Scientist: The target is an acylphosphatase from Planctomycetia: MNESHSPAGEPGSAAPLRRVRARFTGRVQGVGFRATVRALALQLGRISGWVRNDADGAVTMEAQGDNQRVSALLDAIRREMAGNIRSTVTSEAAPQHPESGFDIRY

The starting binder is a 94-residue minibinder: MTKEELKEEIIKQIAKLDPSLSEEEVKEILEKDGPNPFGDTLLHLIEMAEEQFYQNGEPGKPVQLELPIGDKLYIFIINDDLEILKVEVKDRNQ

This is the structural model for those sequences.
């Protein structure tokens, strides 16, 4: 609880980390999908994780940050890659400590 | 619920939510644009959801399945017994 000072306090510094695992299907490999995901994560900031191609043709991402940033990343991916994504499976994952950066995995 | 039963229920729910589409049209849309060398696209997606219950998901947390069709996004919240807990529909521009 970090609300003991400042009359217009900023409670967001204590916001819990959220981590999601998302798998995207469709025309998602060989189309710049992973690079787009990484660029969006870096542009939003304070998101760590990774994205990779899977052998079954899907793309898997794990992304970690506060709830607002993780939700915004998912929304941005849906918007930017709307013509490529046929479906998405998303679940909560356990946060990782420490983690920095957002990488493309091979 | 079995994976085939969940697949059939997802198709039925989308056709119910969009009366302009028959169940057969929903099935065709979900299978048409992405040949999957490993089988039926929707069944494969359900198998991916099952894997997420067992690997890195928190116990008892539901999995979200998102299916864009046209200008709509259909969202199914599914538990580890493959039961649909909730269905949501959004515009894809939101």
């Amino acid at each position: 609880m970090n609300e003991s000072h400042s009359p217009a306090g900023e409670p967001g510094s204590a916001a819990p980390l959220r981590r999601v695992r998302a798998r995207f299907t469709g025309r998602v490999q060989g189309v710049g999908f992973r690079a787009t995901v990484r660029a969006l994560a870096l542009q939003l900031g304070r998101i760590s994780g990774w994205v990779r191609n899977d052998a079954d043709g899907a793309v898997t991402m794990e992304a970690q940050g506060d709830n607002q940033r993780v939700s915004a990343l998912l929304d941005a991916i849906r918007r930017e890659m709307a013509g490529n994504i046929r479906s998405t499976v998303t679940s909560e994952a356990a946060p990782q400590h420490p983690e920095s950066g957002f990488d493309i995995r091979y | 619920m079995t994976k085939e039963e969940l697949k059939e229920e997802i198709i039925k729910q989308i056709a119910k939510l969009d009366p302009s589409l028959s169940e057969e049209e929903v099935k065709e849309i979900l299978e048409k644009d992405g040949p999957n060398p490993f089988g039926d696209t929707l069944l494969h997606l359900i198998e991916m959801a099952e894997e997420q219950f067992y690997q890195n998901g928190e116990p008892g947390k539901p999995v979200q399945l998102e299916l864009p069709i046209g200008d709509k996004l259909y969202i199914f919240i599914i538990n580890d017994d493959l039961e649909i807990l909730k269905v949501e529909v959004k515009d894809r521009n939101q």

Where do they meet?

Colleague: Mainly along the target's strands, around Arg21 to Thr25 and Arg86 to Ser91, with Asp56 in a nearby loop and Arg78 on a helix. The binder lays its third helix across this surface and pairs its first strand with the target's backbone at Thr88 and Thr90. All the structures and binding effects we discuss are computed predictions, not measurements.

Scientist: The first mutant is Q52G+E66K. The binder's helix residue Gln52 hydrogen-bonds to the target's Ser91 and Arg21 backbone and touches Val89. Its strand residue Glu66 pairs with target Thr88 and forms a salt bridge with Arg78. What happens?

Colleague: It ranks far lower than the start, with no reliable placement on the target. Glycine removes a side chain and lysine brings positive charge toward Arg78, so either could be responsible.

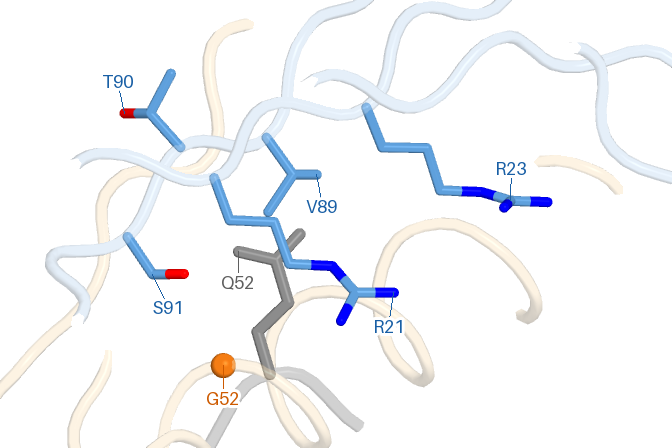
Q52G near target Arg21, Val89 and Ser91, with the old side chain gray, the new one orange and target residues blue. Only one of the repeated predictions is pictured each time, with dashes for its possible hydrogen bonds; only those that persist from model to model count as bonds in the text.

Scientist: And E58Y+E66L? Glu58, in a binder loop, only grazes target Glu92 and Ala93, while Glu66 has that salt bridge.

Colleague: This is inferior to the start by the score, and its position is uncertain. Leucine cannot offset Arg78's charge, a plausible cost, though the tyrosine may contribute.

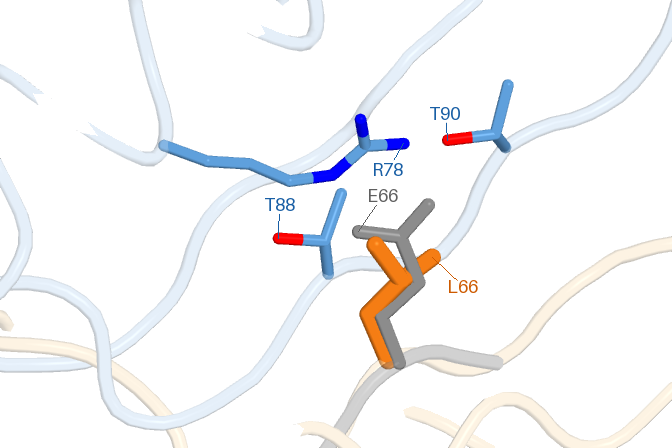
E66L laid onto the starting pose, beside target Arg78, Thr88 and Thr90.

Scientist: What about L65R+E66N? Leu65, beside Glu66 on the binder strand, brushes target Thr88 and Val89.

Colleague: It is predicted to bind much more weakly than the start, again without a dependable pose. Trading an acid for an amide and adding arginine probably suits this arginine-rich surface poorly.

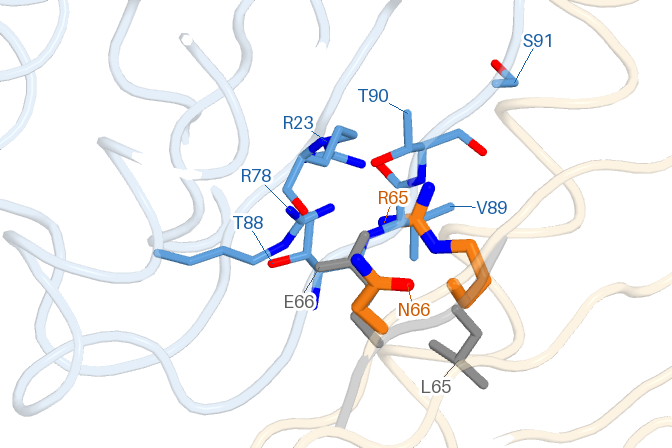
L65R+E66N laid onto the starting pose, near target Arg23, Arg78, Thr88 and Val89.

Scientist: In the helix, M48I+Q52M replaces Met48, which rests against target Arg23, Thr25 and Val89, and Gln52 with its hydrogen bonds. How does it fare?

Colleague: It ranks higher than the start and becomes the current lead. Ile48 keeps Arg23 and Val89, Met52 spreads over target Arg21, Arg23, Val89 and Thr90, and binder Leu65 now reaches Val89. Covering valine and the arginines' hydrocarbon stems may be worth more than glutamine's hydrogen bonds, though the edits aren't tested separately.

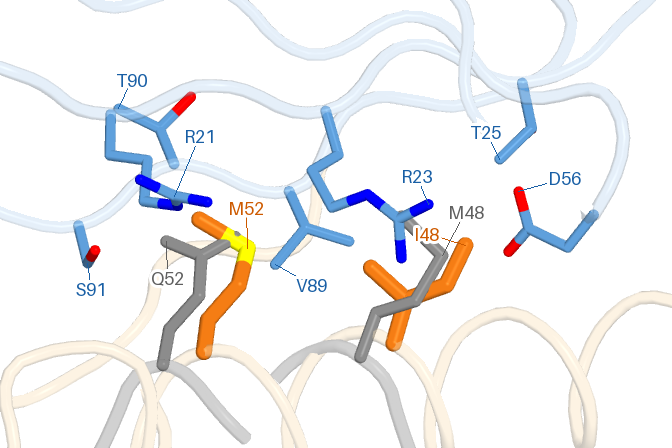
M48I+Q52M among target Arg21, Arg23, Thr25, Val89 and Thr90.

Scientist: Next is H44Y+D80S. In the current lead, helix residue His44 leans on target Asp56, and loop residue Asp80 makes no lasting contact.

Colleague: The pair is superior by the score, so both edits are carried forward. Tyr44 touches target Thr25 and Asp56 and hydrogen-bonds to the aspartate, while Ser80 stays away. Binder Leu45 shifts from Val89 to Thr25, Leu65 loosens from Val89, and Met52 gains Ser91. Tyrosine's ring and hydroxyl look like the explanation, but an indirect effect of Ser80 is possible.

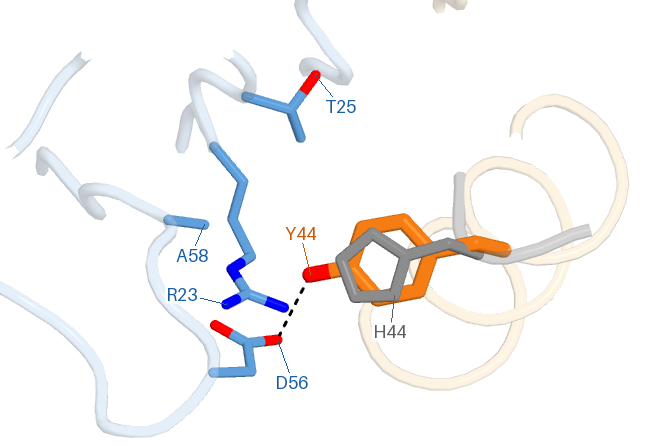
H44Y beside target Arg23, Thr25, Asp56 and Ala58.

Scientist: How about P62D+E66A? Binder loop residue Pro62 skims target Ser91. Glu66 holds Arg78 and Thr88, and here also bonds to the Ser87 backbone.

Colleague: That falls far below the current lead in rank. Ala66 retains only the backbone pairing with Thr88, and Asp62 just skirts target Thr90 to Glu92. Strand pairing probably needs the glutamate's support, although losing proline's rigidity could also hurt.

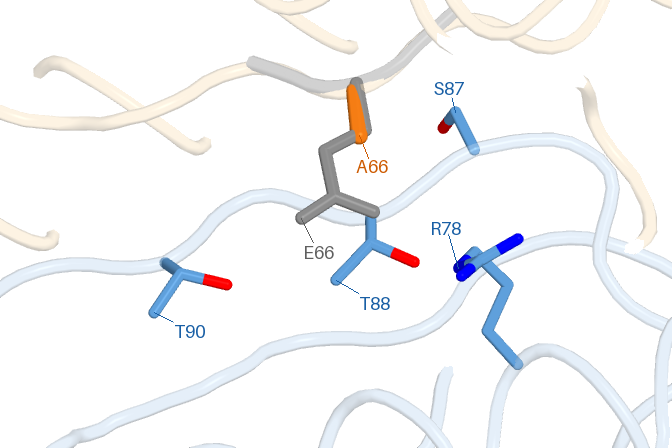
E66A with target Arg78, Ser87, Thr88 and Thr90.

Scientist: In L67V+R92K, binder strand residue Leu67 lightly touches target Ser87, and loop residue Arg92 lightly touches Ala82 and Ile85. The result?

Colleague: Predicted binding is much weaker. Val67 still grazes Ser87, while Lys92 has no persistent contact. Such small contact changes don't explain so large a drop.

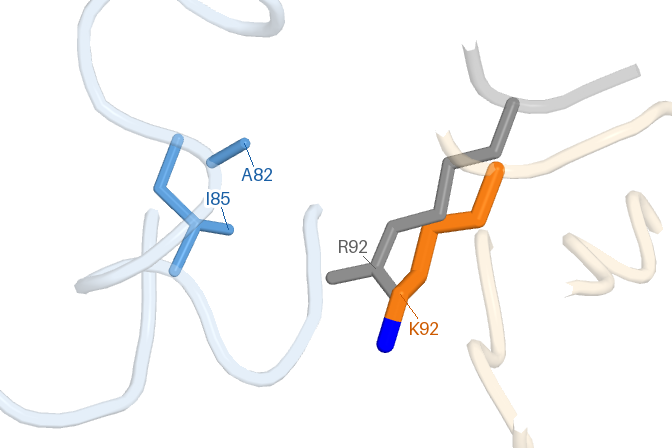
R92K near target Ala82 and Ile85.

Scientist: Then there is E51R+L65A. Binder helix residue Glu51 forms a salt bridge with target Arg23, and Leu65 brushes Ser87 to Val89.

Colleague: It ranks below the current lead. Arg51 finds a salt bridge with target Asp56 but sits close to Arg23's like charge, and Ala65 stays marginal. Binder Tyr44 adds backbone contacts through hydrogen bonds, yet these gains seemingly fail to repay the repulsion or the trimmed leucine.

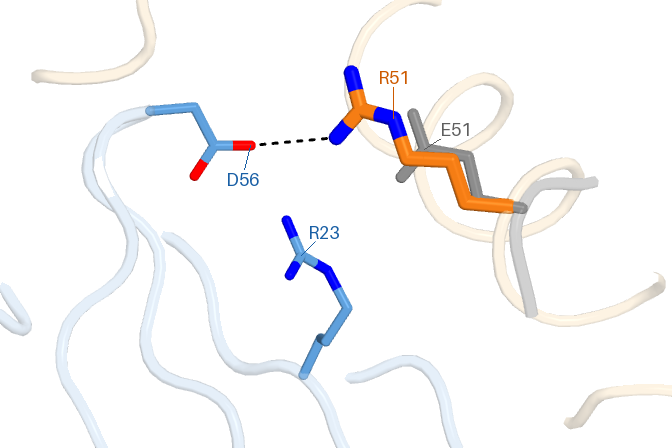
E51R with target Arg23 and Asp56.

Scientist: What does Y44F+E51F do? Binder Tyr44 touches target Thr25 and bonds to Asp56, and Glu51 pairs with Arg23.

Colleague: It is far inferior by the score, and no trustworthy pose emerges. Phenylalanine supplies neither the hydroxyl nor the negative charge, so this patch likely needs at least one of those polar links.

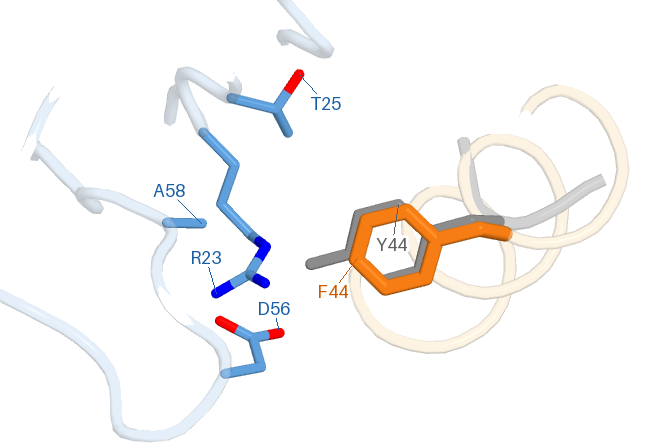
Y44F near target Arg23, Thr25, Asp56 and Ala58.

Scientist: And D33E+V63I? Binder loop residue Asp33 is in faint contact with target Arg86, as strand residue Val63 is with Val89 to Ser91.

Colleague: It ranks much lower. Glu33 has no stable contact, while Ile63 settles against Ser91. Extra bulk might disturb the strand pairing, but the contacts give no clear cause.

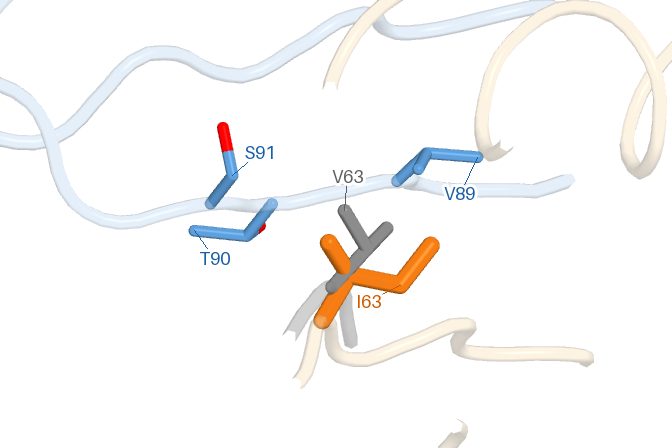
V63I beside target Val89, Thr90 and Ser91.

Scientist: Take Y44M+L73F. Tyr44 has its contacts with target Thr25 and Asp56, and Leu73, on the binder's second strand, grazes Arg78.

Colleague: This mutant is predicted to bind far more weakly. Phe73 lies against Arg78, but Met44 loses hold of the target, and binder Glu51's salt bridge with Arg23 disappears. Tyrosine may help hold that part of the helix in place.

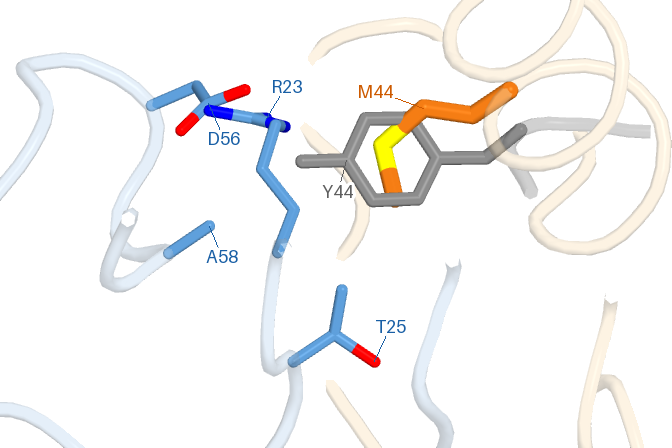
Y44M near target Arg23, Thr25, Asp56 and Ala58.

Scientist: What of F38Y+Q55A? Binder loop residue Phe38 has no regular contact, and helix residue Gln55 rests on target Arg21 and hydrogen-bonds to it.

Colleague: The score makes it inferior to the current lead. Tyr38 reaches target Asp56, but Ala55 hardly meets Arg21. The lost glutamine interaction may outweigh the new contact.

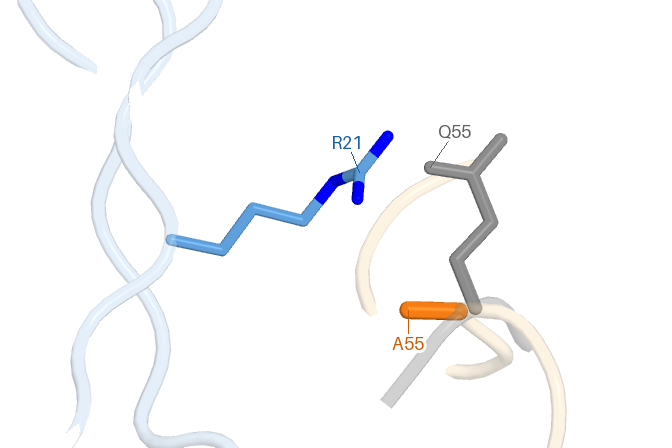
Q55A next to target Arg21.

Scientist: In K61Q+V63M, binder loop residue Lys61 just reaches target Glu92, and Val63 skims Val89 to Ser91. Where does that land?

Colleague: Far lower in rank, with an uncertain placement. Both variants that enlarge Val63 do badly, hinting at limited room, but each carries another edit. Here, losing lysine's attraction to Glu92 could matter too.

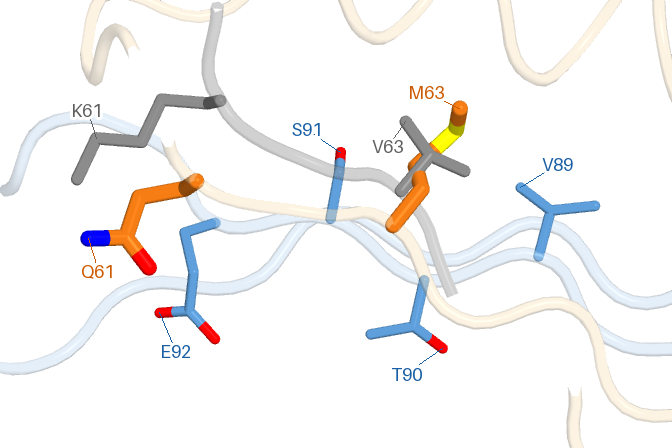
K61Q+V63M near target Val89, Thr90, Ser91 and Glu92.

Scientist: And P62G+Q64E? Binder Pro62 skims target Ser91, while strand residue Gln64 pairs backbone to backbone with Thr90.

Colleague: It is expected to bind more weakly. Those contacts persist and binder Leu65 gains Val89, so the interface offers little explanation. Glycine may leave the approach to the strand too flexible.

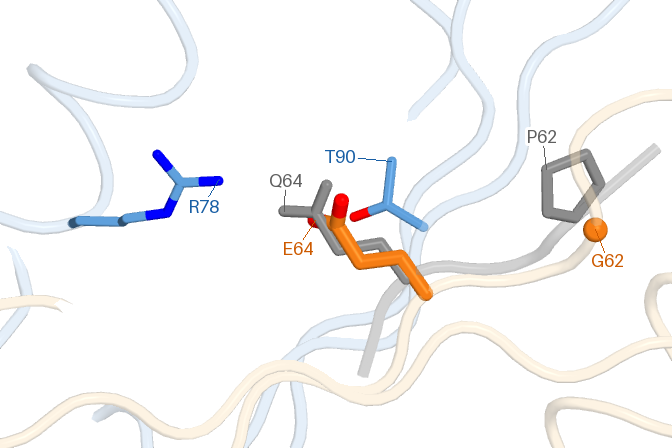
P62G+Q64E with target Arg78 and Thr90.

Scientist: How does Y44M+P68I compare? Tyr44 engages target Thr25 and Asp56, and binder strand residue Pro68 sits against Arg86.

Colleague: It ranks lower than the current lead. Ile68, which has the backbone NH that proline lacks, forms a backbone hydrogen bond with Arg86. Met44 touches Thr25 but loses Asp56, consistent with the tyrosine hydroxyl being useful.

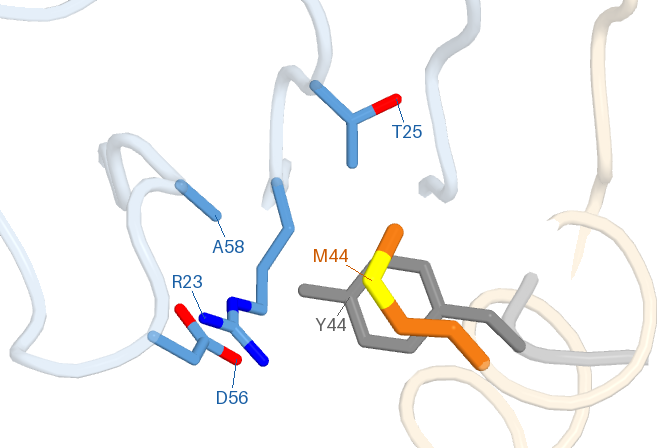
Y44M with target Thr25 and Asp56, flanked by Arg23 and Ala58.

Scientist: What about K32A+L73I? Binder loop residue Lys32 has no sustained contact, and Leu73 grazes target Arg78.

Colleague: It is inferior by the score. Ala32 remains clear of the target, Ile73 presses against Arg78, and binder Glu58 gains target Ala94. These added contacts don't account for the decline.

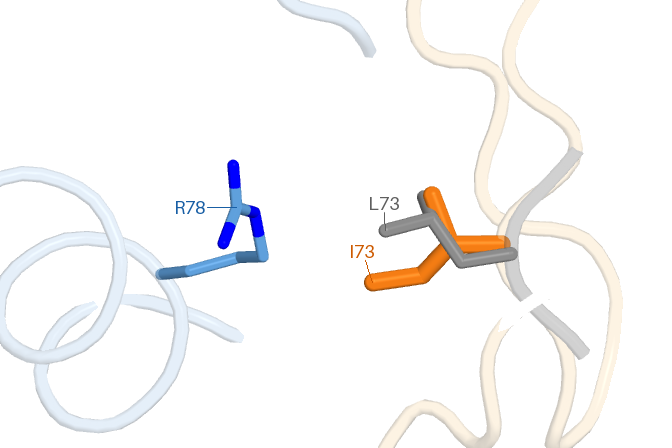
L73I beside target Arg78.

Scientist: Consider L45A+Q64Y. Binder helix residue Leu45 lies against target Thr25 and Ser87, and Gln64 pairs with the Thr90 backbone.

Colleague: It is predicted to bind much more tightly and becomes the current lead. Tyr64 keeps the pairing and also rests on Thr90, while Ala45 only brushes Ser87 and Val89. Binder Asp33 gains a backbone hydrogen bond to Arg86 and Tyr44 bonds to Asp56's backbone, though Met52 leaves Ser91. Alanine may let the helix settle while tyrosine reinforces the strand, but their shares can't be separated.

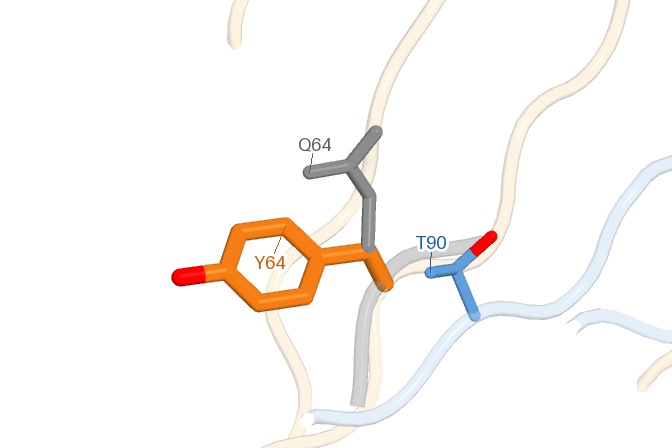
Q64Y beside target Thr90.

Scientist: And L65F+E66Q on that lead? Binder Leu65 brushes target Thr88 and Val89, and Glu66 holds Thr88 and Arg78.

Colleague: It ranks far lower. Phe65 contacts Val89 and Gln66 preserves the Thr88 interactions, but the salt bridge is gone, along with binder Asp33's bond to Arg86 and Met52's contact with Ala22. Glutamine nearly matches glutamate in shape, which points to charge, although phenylalanine's bulk may also interfere.

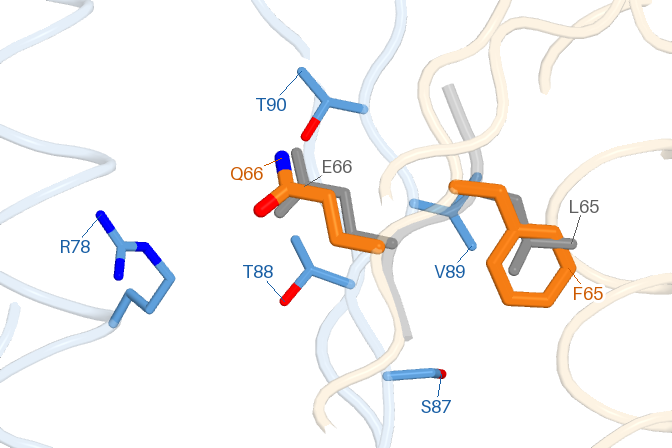
L65F+E66Q among target Arg78, Ser87, Thr88, Val89 and Thr90.

Scientist: Which design is best overall?

Colleague: The one carrying H44Y+L45A+M48I+Q52M+Q64Y+D80S. It ranks far above the start and has a confidently predicted interface. Its sequence is: MTKEELKEEIIKQIAKLDPSLSEEEVKEILEKDGPNPFGDTLLYAIEIAEEMFYQNGEPGKPVYLELPIGDKLYIFIINSDLEILKVEVKDRNQ

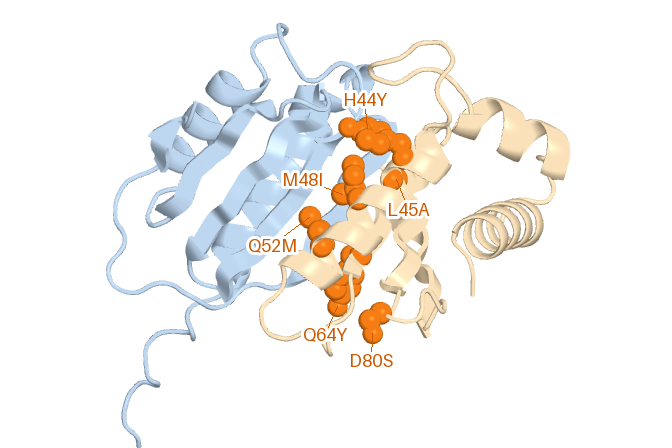
The final complex, with the target pale blue, the binder pale orange and side chains that differ from the start as orange spheres.

Scientist: So what does this target want from a binder?

Colleague: The predictions favor a binder strand paired with target Thr88 and Thr90, with tyrosine at binder position 64 lying on Thr90 and glutamate at 66 facing Arg78. On the helix, they favor nonpolar Ile48 and Met52 over target Val89 and the nearby arginine stems, with a small residue at 45. Around that patch they favor matched polar partners: binder Tyr44 for Asp56, Glu51 for Arg23 and Gln55 for Arg21.

They argue against neutralizing or reversing the charge at 51 or 66, removing the hydroxyl at 44, enlarging Val63 or replacing Pro62. Every edit comes paired with another, so these single-position preferences are inferences. Added contacts alone are a poor guide, since several mutants gain them and still rank lower.